# Nanobody variants against a YdhG-like domain-containing protein

Target, a YdhG-like domain-containing protein: MNKKVLEYINKQKPSQKEIIERLRDIILRTYPDIEEELKMGVPWYEGKYYIVGLKDHVNLGFSIEGLSEEEKKLFEGTGKTMKHIKIFSPEEINEEKIVKLLKVVRKV

Starting nanobody, numbered sequentially along the chain: QLQLVESGGGLVQAGGSMRLSCAASGSGSYDASGWHRQAPGKQRELVAAILSFYATYDDSVKGRFTISRDNTKNTVYLQMNSLKVEDTAVYYCARSRLDDPKWGYWGQGTQVTVSS

All structures and binding effects described here were computed, not measured.

## Step 1: P101L

Pro101, in the binder's CDR3, rested against target Met40, Trp44 and Met82. Judged against the starting design, P101L conferred no real change in predicted binding, so the start remained the incumbent. The leucine lay against target Trp44 and Tyr50, while its neighbours in the loop gained some contacts and lost others. Those changes may have roughly cancelled.

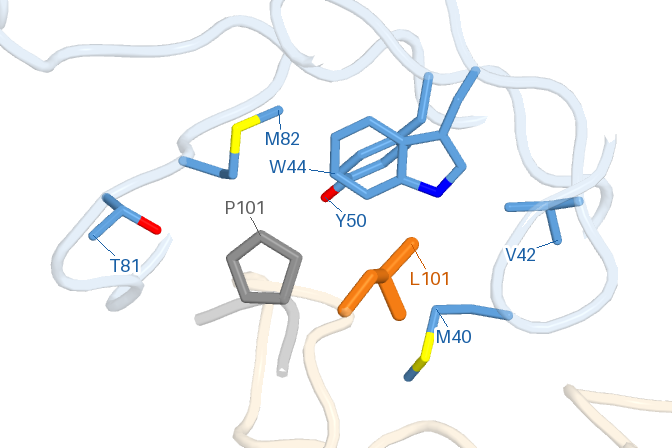
P101L near target Met40, Trp44, Tyr50 and Met82, with the old side chain gray, the new one orange and target residues blue. These views use one predicted model apiece and draw its polar contacts as dashes; the description keeps to bonds found in a majority of the models.

## Step 2: L51K

Leu51 in CDR2 sat against target Val42. L51K, when placed in the incumbent, seemed highly unfavorable to modelled binding and was dropped. The variant had no reliable pose, but a plausible cost was putting a charged amine against a hydrophobic strand.

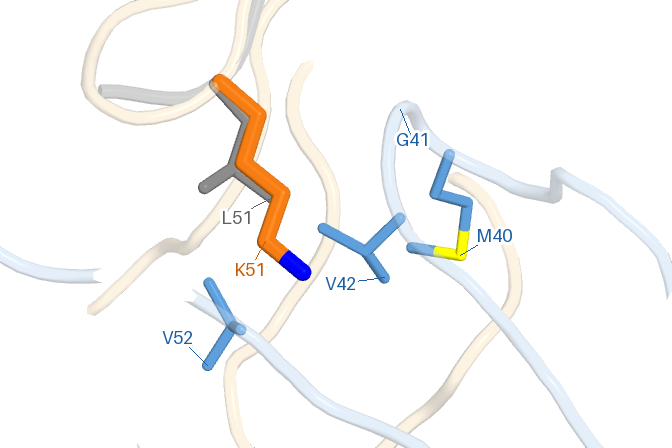
L51K, laid onto the earlier pose, with target Met40, Val42 and Val52.

## Step 3: L98Y

Leu98 in CDR3 lay among target Trp44, Tyr50 and Val52. With L98Y, the binder was predicted to bind more weakly than the incumbent, and leucine stayed. The complex was too uncertain to read contacts from, though a long, rigid phenol may fit this patch less easily than leucine.

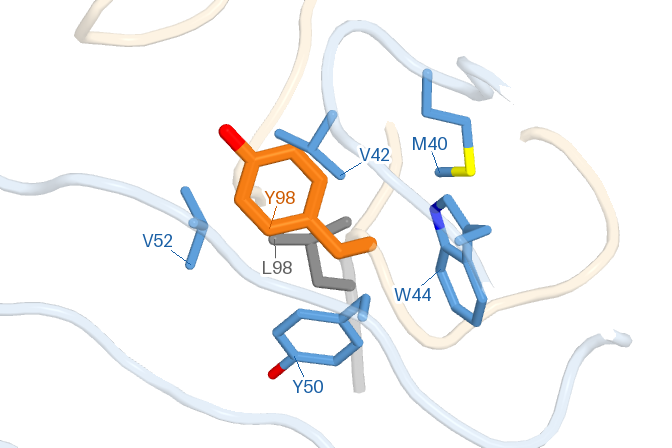
L98Y, superposed on the earlier pose, among target Trp44, Tyr50 and Val52.

## Step 4: K102L

Lys102 in CDR3 only grazed target Met40. The computed effect of K102L on binding was a reduction, and the edit was set aside. No dependable pose emerged, and the lysine's marginal contact did not explain the loss.

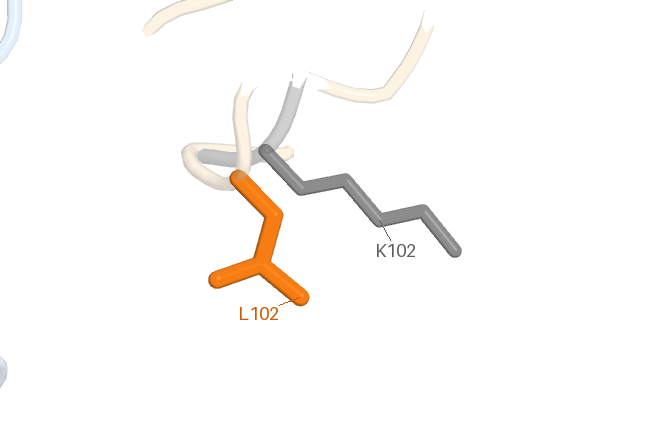
K102L, with no target residue near enough to be drawn.

## Step 5: L98R

This edit put arginine in place of binder Leu98, which touched target Trp44, Tyr50 and Val52. There was reason to expect that L98R made binding much weaker, so the incumbent stood. The variant could not be placed with confidence. Burying a guanidinium group is costly, which may be why arginine fared even worse than tyrosine on this largely nonpolar surface.

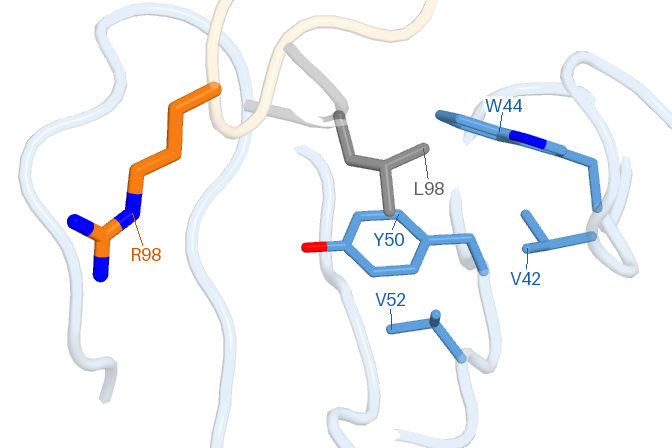
L98R, overlaid on the earlier pose, with target Val42, Trp44, Tyr50 and Val52.

## Step 6: S96G

Ser96 in CDR3 made only glancing contact with target Met40. With S96G, the modelled association seemed to improve, and this variant became the incumbent. Glycine itself hardly reached Met40 either, but binder Leu98 gained contact with target Val42, and binder Asp100 formed a hydrogen bond to the backbone of target Lys80. The benefit was probably indirect, with glycine's small size and backbone freedom letting the loop settle.

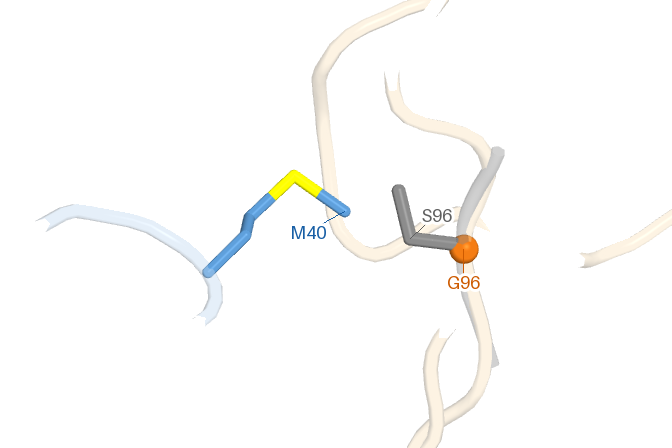
S96G beside target Met40.

## Step 7: S52D

Ser52 in CDR2 leaned on target Leu54. Judged against the incumbent, S52D conferred greatly diminished binding in the prediction and was not kept. There was no trustworthy pose to inspect. A carboxylate beside the leucine may have shed water without adequate compensation, even with target Lys55 nearby.

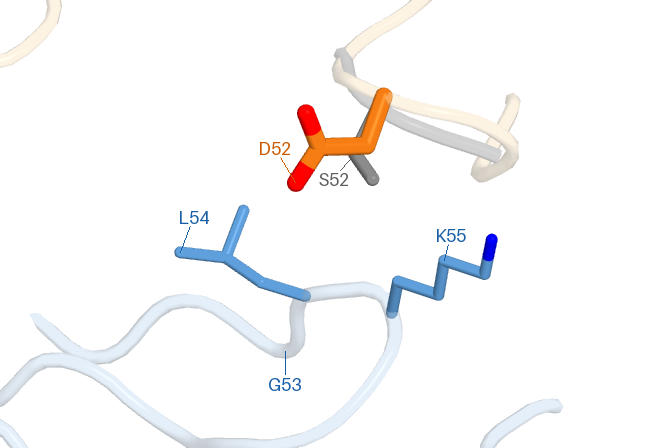
S52D, laid onto the earlier pose, beside target Gly53, Leu54 and Lys55.

## Step 8: P101A

In the incumbent, binder Pro101 contacted target Trp44 and Met82. P101A seemed highly favorable to predicted binding, making S96G+P101A the incumbent. Alanine kept both contacts, while hydrogen bonds from binder Asp99 and Asp100 to target Thr81 and Lys80, respectively, disappeared. The contacts therefore did not explain the gain. Perhaps alanine relieved proline's backbone constraint without adding the bulk that leucine had.

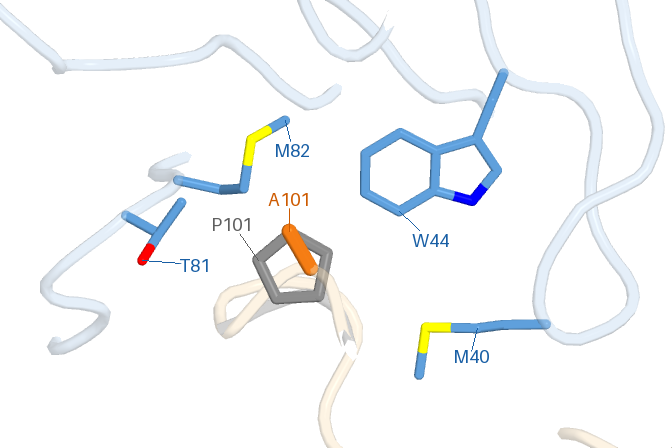
P101A with target Met40, Trp44, Thr81 and Met82.

## Step 9: G96Y

Binder Gly96 lay just within reach of target Met40. The G96Y variant was computed to bind far more weakly than the incumbent, so glycine was retained. The tyrosine did pack against Met40, and binder Tyr54 picked up target Tyr8. However, binder Leu98 lost Met40, Phe53 lost target Lys55, and Ala55 lost its backbone hydrogen bond to target Lys11. A bulky ring here apparently disturbed the seating of both CDR3 and CDR2.

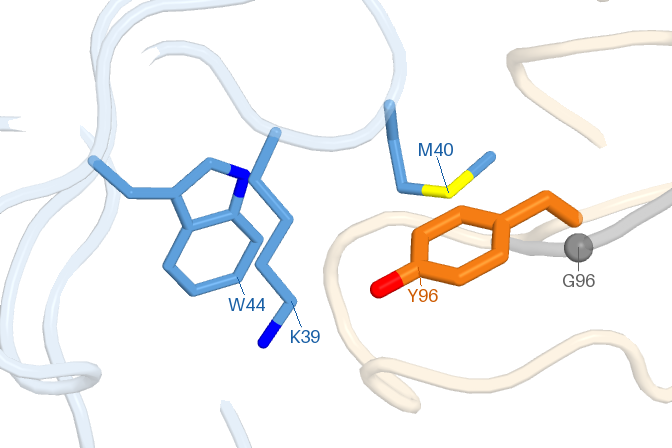
G96Y near target Lys39, Met40 and Trp44.

## Step 10: F53G

Phe53 in CDR2 lay against target Lys55. The effect of F53G on predicted binding was neutral, and the incumbent was unchanged. Glycine made no persistent contact with the target, suggesting that the ring's contact with a flexible lysine had been worth little.

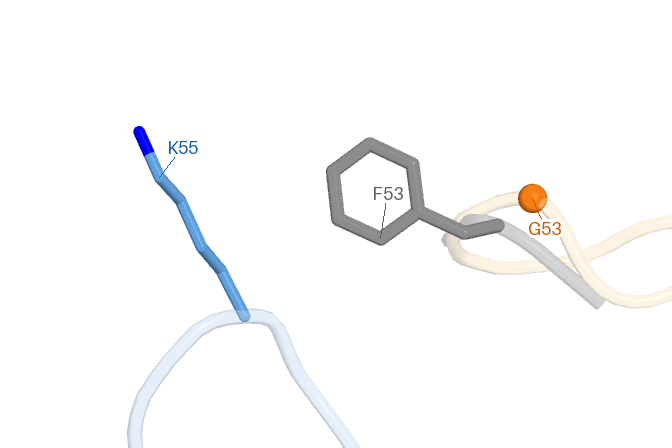
F53G beside target Lys55.

## Step 11: L51F

Binder Leu51 now rested on target Val52. There was reason to expect that L51F made binding weaker, and it was not carried forward. Phenylalanine kept Val52 and also reached target Leu54, so lost contact was not the explanation. The ring may have been too large to sit comfortably against the strands.

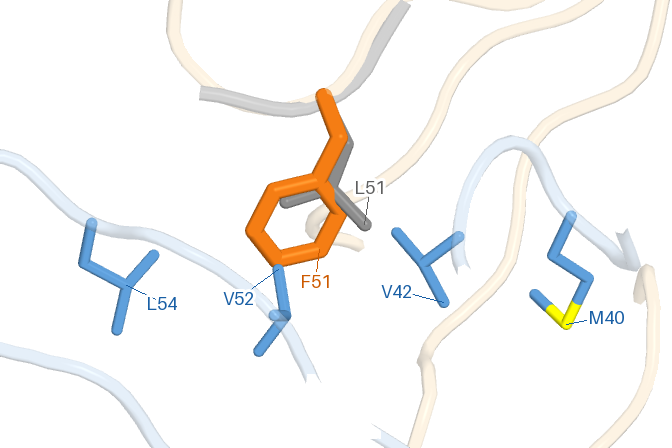
L51F among target Val42, Val52 and Leu54.

## Step 12: L51V

The same Leu51, against target Val52, was next changed to valine. With L51V, the predicted association seemed to improve, and the incumbent became L51V+S96G+P101A. Valine sat on target Val42 instead, and binder Thr56 lost contact with target Gly41. Taken with lysine and phenylalanine, this suggested a site suited to a compact hydrophobic side chain, where fit mattered more than reach.

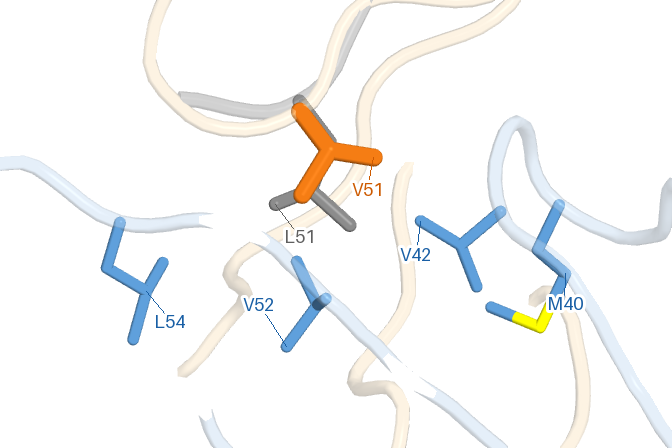
L51V among target Met40, Val42, Val52 and Leu54.

## Step 13: A101T

Binder Ala101 touched target Trp44, Thr81 and Met82. Judged against the incumbent, A101T conferred diminished binding in the model, so alanine stayed. Threonine touched the same residues, leaving no obvious cause in the contacts. Its branched, polar side chain may have suited the space or the loop conformation less well than a methyl group.

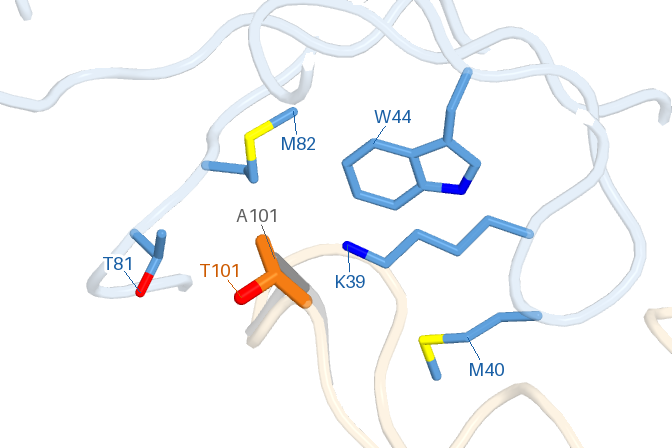
A101T with target Trp44, Thr81 and Met82.

## Step 14: D100T

Asp100 in CDR3 brushed the target loop at Gly79, Lys80 and Thr81. D100T, placed in the incumbent, seemed strongly unfavorable to computed binding and was discarded. Threonine kept only a faint contact with Thr81. Binder Thr56 regained target Gly41, but Arg97 lost its hydrogen bond to target Thr78, and Ala101 came away from target Met82. The aspartate may have helped shape CDR3, or offered a useful negative charge near Lys80.

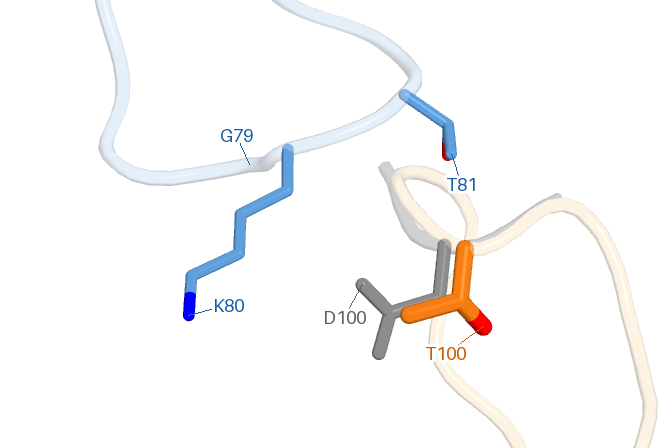
D100T alongside target Gly79, Lys80 and Thr81.

## Step 15: A101Y

Tyrosine replaced binder Ala101, which sat against target Trp44, Thr81 and Met82. The A101Y binder was predicted to bind more weakly than the incumbent and was not retained. The ring kept Trp44 and Thr81 and reached target Lys39 and Gly47, but lost Met82. Binder Leu98 and Asp99 also gained packing against target Trp44 and Tyr50, respectively. As with threonine, the likely reading was that a small residue let the loop sit better, despite the wider contact of a large one.

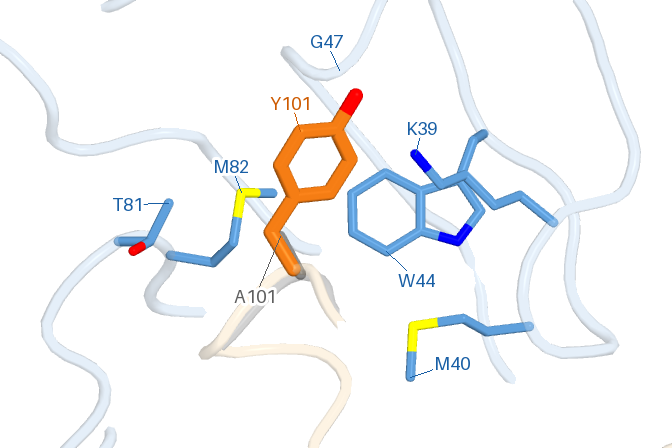
A101Y among target Lys39, Trp44, Gly47, Thr81 and Met82.

## Step 16: F53S

Binder Phe53 still leaned on target Lys55. F53S was expected to make binding neither stronger nor weaker, and the incumbent kept its phenylalanine. Like glycine, serine found no lasting contact with the target, which reinforced the inference that this side chain contributed little.

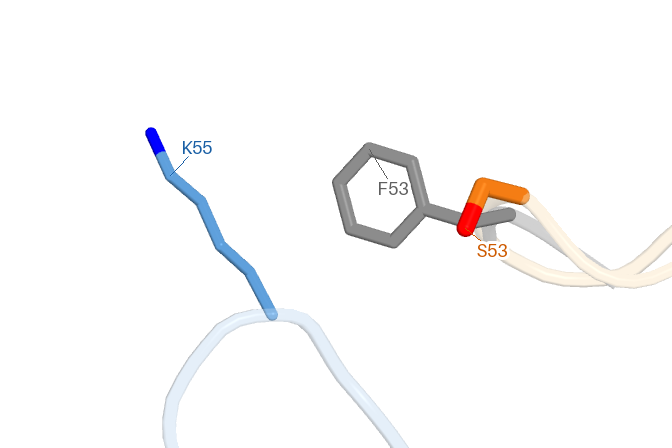
F53S next to target Lys55.

## Step 17: D99Y

Asp99 in CDR3 hydrogen-bonded to target Tyr50 and His84, paired backbone to backbone with Thr81 and Met82, and packed against Met82. With D99Y, the modelled association seemed to deteriorate sharply, and aspartate stayed. Tyrosine lay against target Gly79, Met82 and His84, keeping hydrogen bonds to His84 and the Met82 backbone. The bonds to Tyr50 and Thr81 were gone, as was the one from binder Arg97 to target Thr78. The added packing probably could not replace a polar network organized around a short carboxylate.

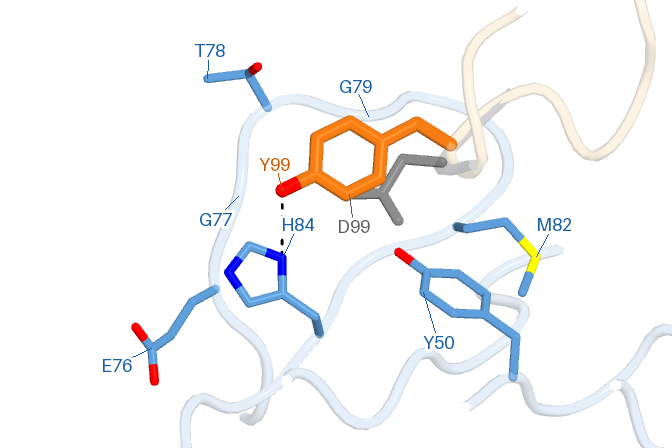
D99Y with target Tyr50, Thr78, Gly79, Met82 and His84.

## L51V+S96G+P101A and what the target wanted

The best design of the series was L51V+S96G+P101A. It was predicted to bind far better than the start, and its interface was modelled with confidence.

Final sequence: QLQLVESGGGLVQAGGSMRLSCAASGSGSYDASGWHRQAPGKQRELVAAIVSFYATYDDSVKGRFTISRDNTKNTVYLQMNSLKVEDTAVYYCARGRLDDAKWGYWGQGTQVTVSS

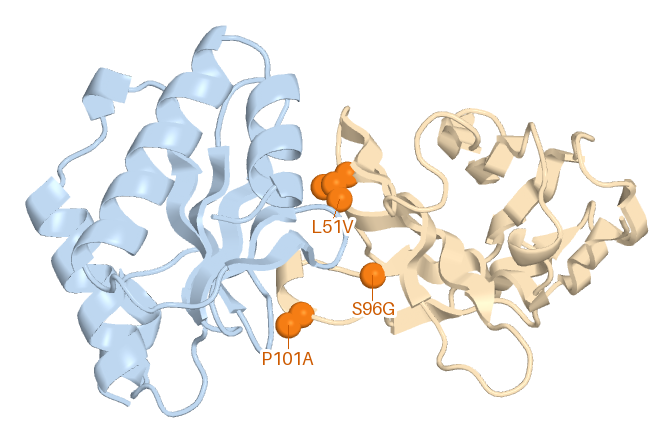
The whole final complex, with the target pale blue, the binder pale orange and the side chains that differ from the start as orange spheres.

In CDR3, the predictions favored an aliphatic anchor beside a short polar one. Binder Leu98 covered target Met40, Val42, Tyr50 and Val52, while Asp99 bonded to target Tyr50, His84 and the backbone of Thr81 and Met82. Around that pair they favored small residues, glycine at 96 and alanine at 101. Asp100 and Lys102 also looked worth keeping despite their slight contacts, though each was tested with only one replacement.

In CDR2, they favored a compact hydrophobic residue at 51 against target Val42, and serine over aspartate at 52 against target Leu54. Position 53 tolerated losing its ring.

Other modelled contacts were never tested by an edit. Binder Tyr54 and Ala55 engaged the target from Lys11 to Lys13, Thr56 met target Leu38, Arg97 bonded to target Thr78, and Trp103 lay on target Met40. Binder Asp58 and Lys62 formed salt bridges with target Lys4 and Glu7, respectively, although binder Asp59 put a like charge near Glu7.

The predictions argued against the charged residues tried at binder positions 51, 52 and 98, and against aromatic bulk at 51, 96, 98, 99 and 101. Overall, they favored modest nonpolar side chains on the target's strands and an intact hydrogen-bond network around binder Asp99.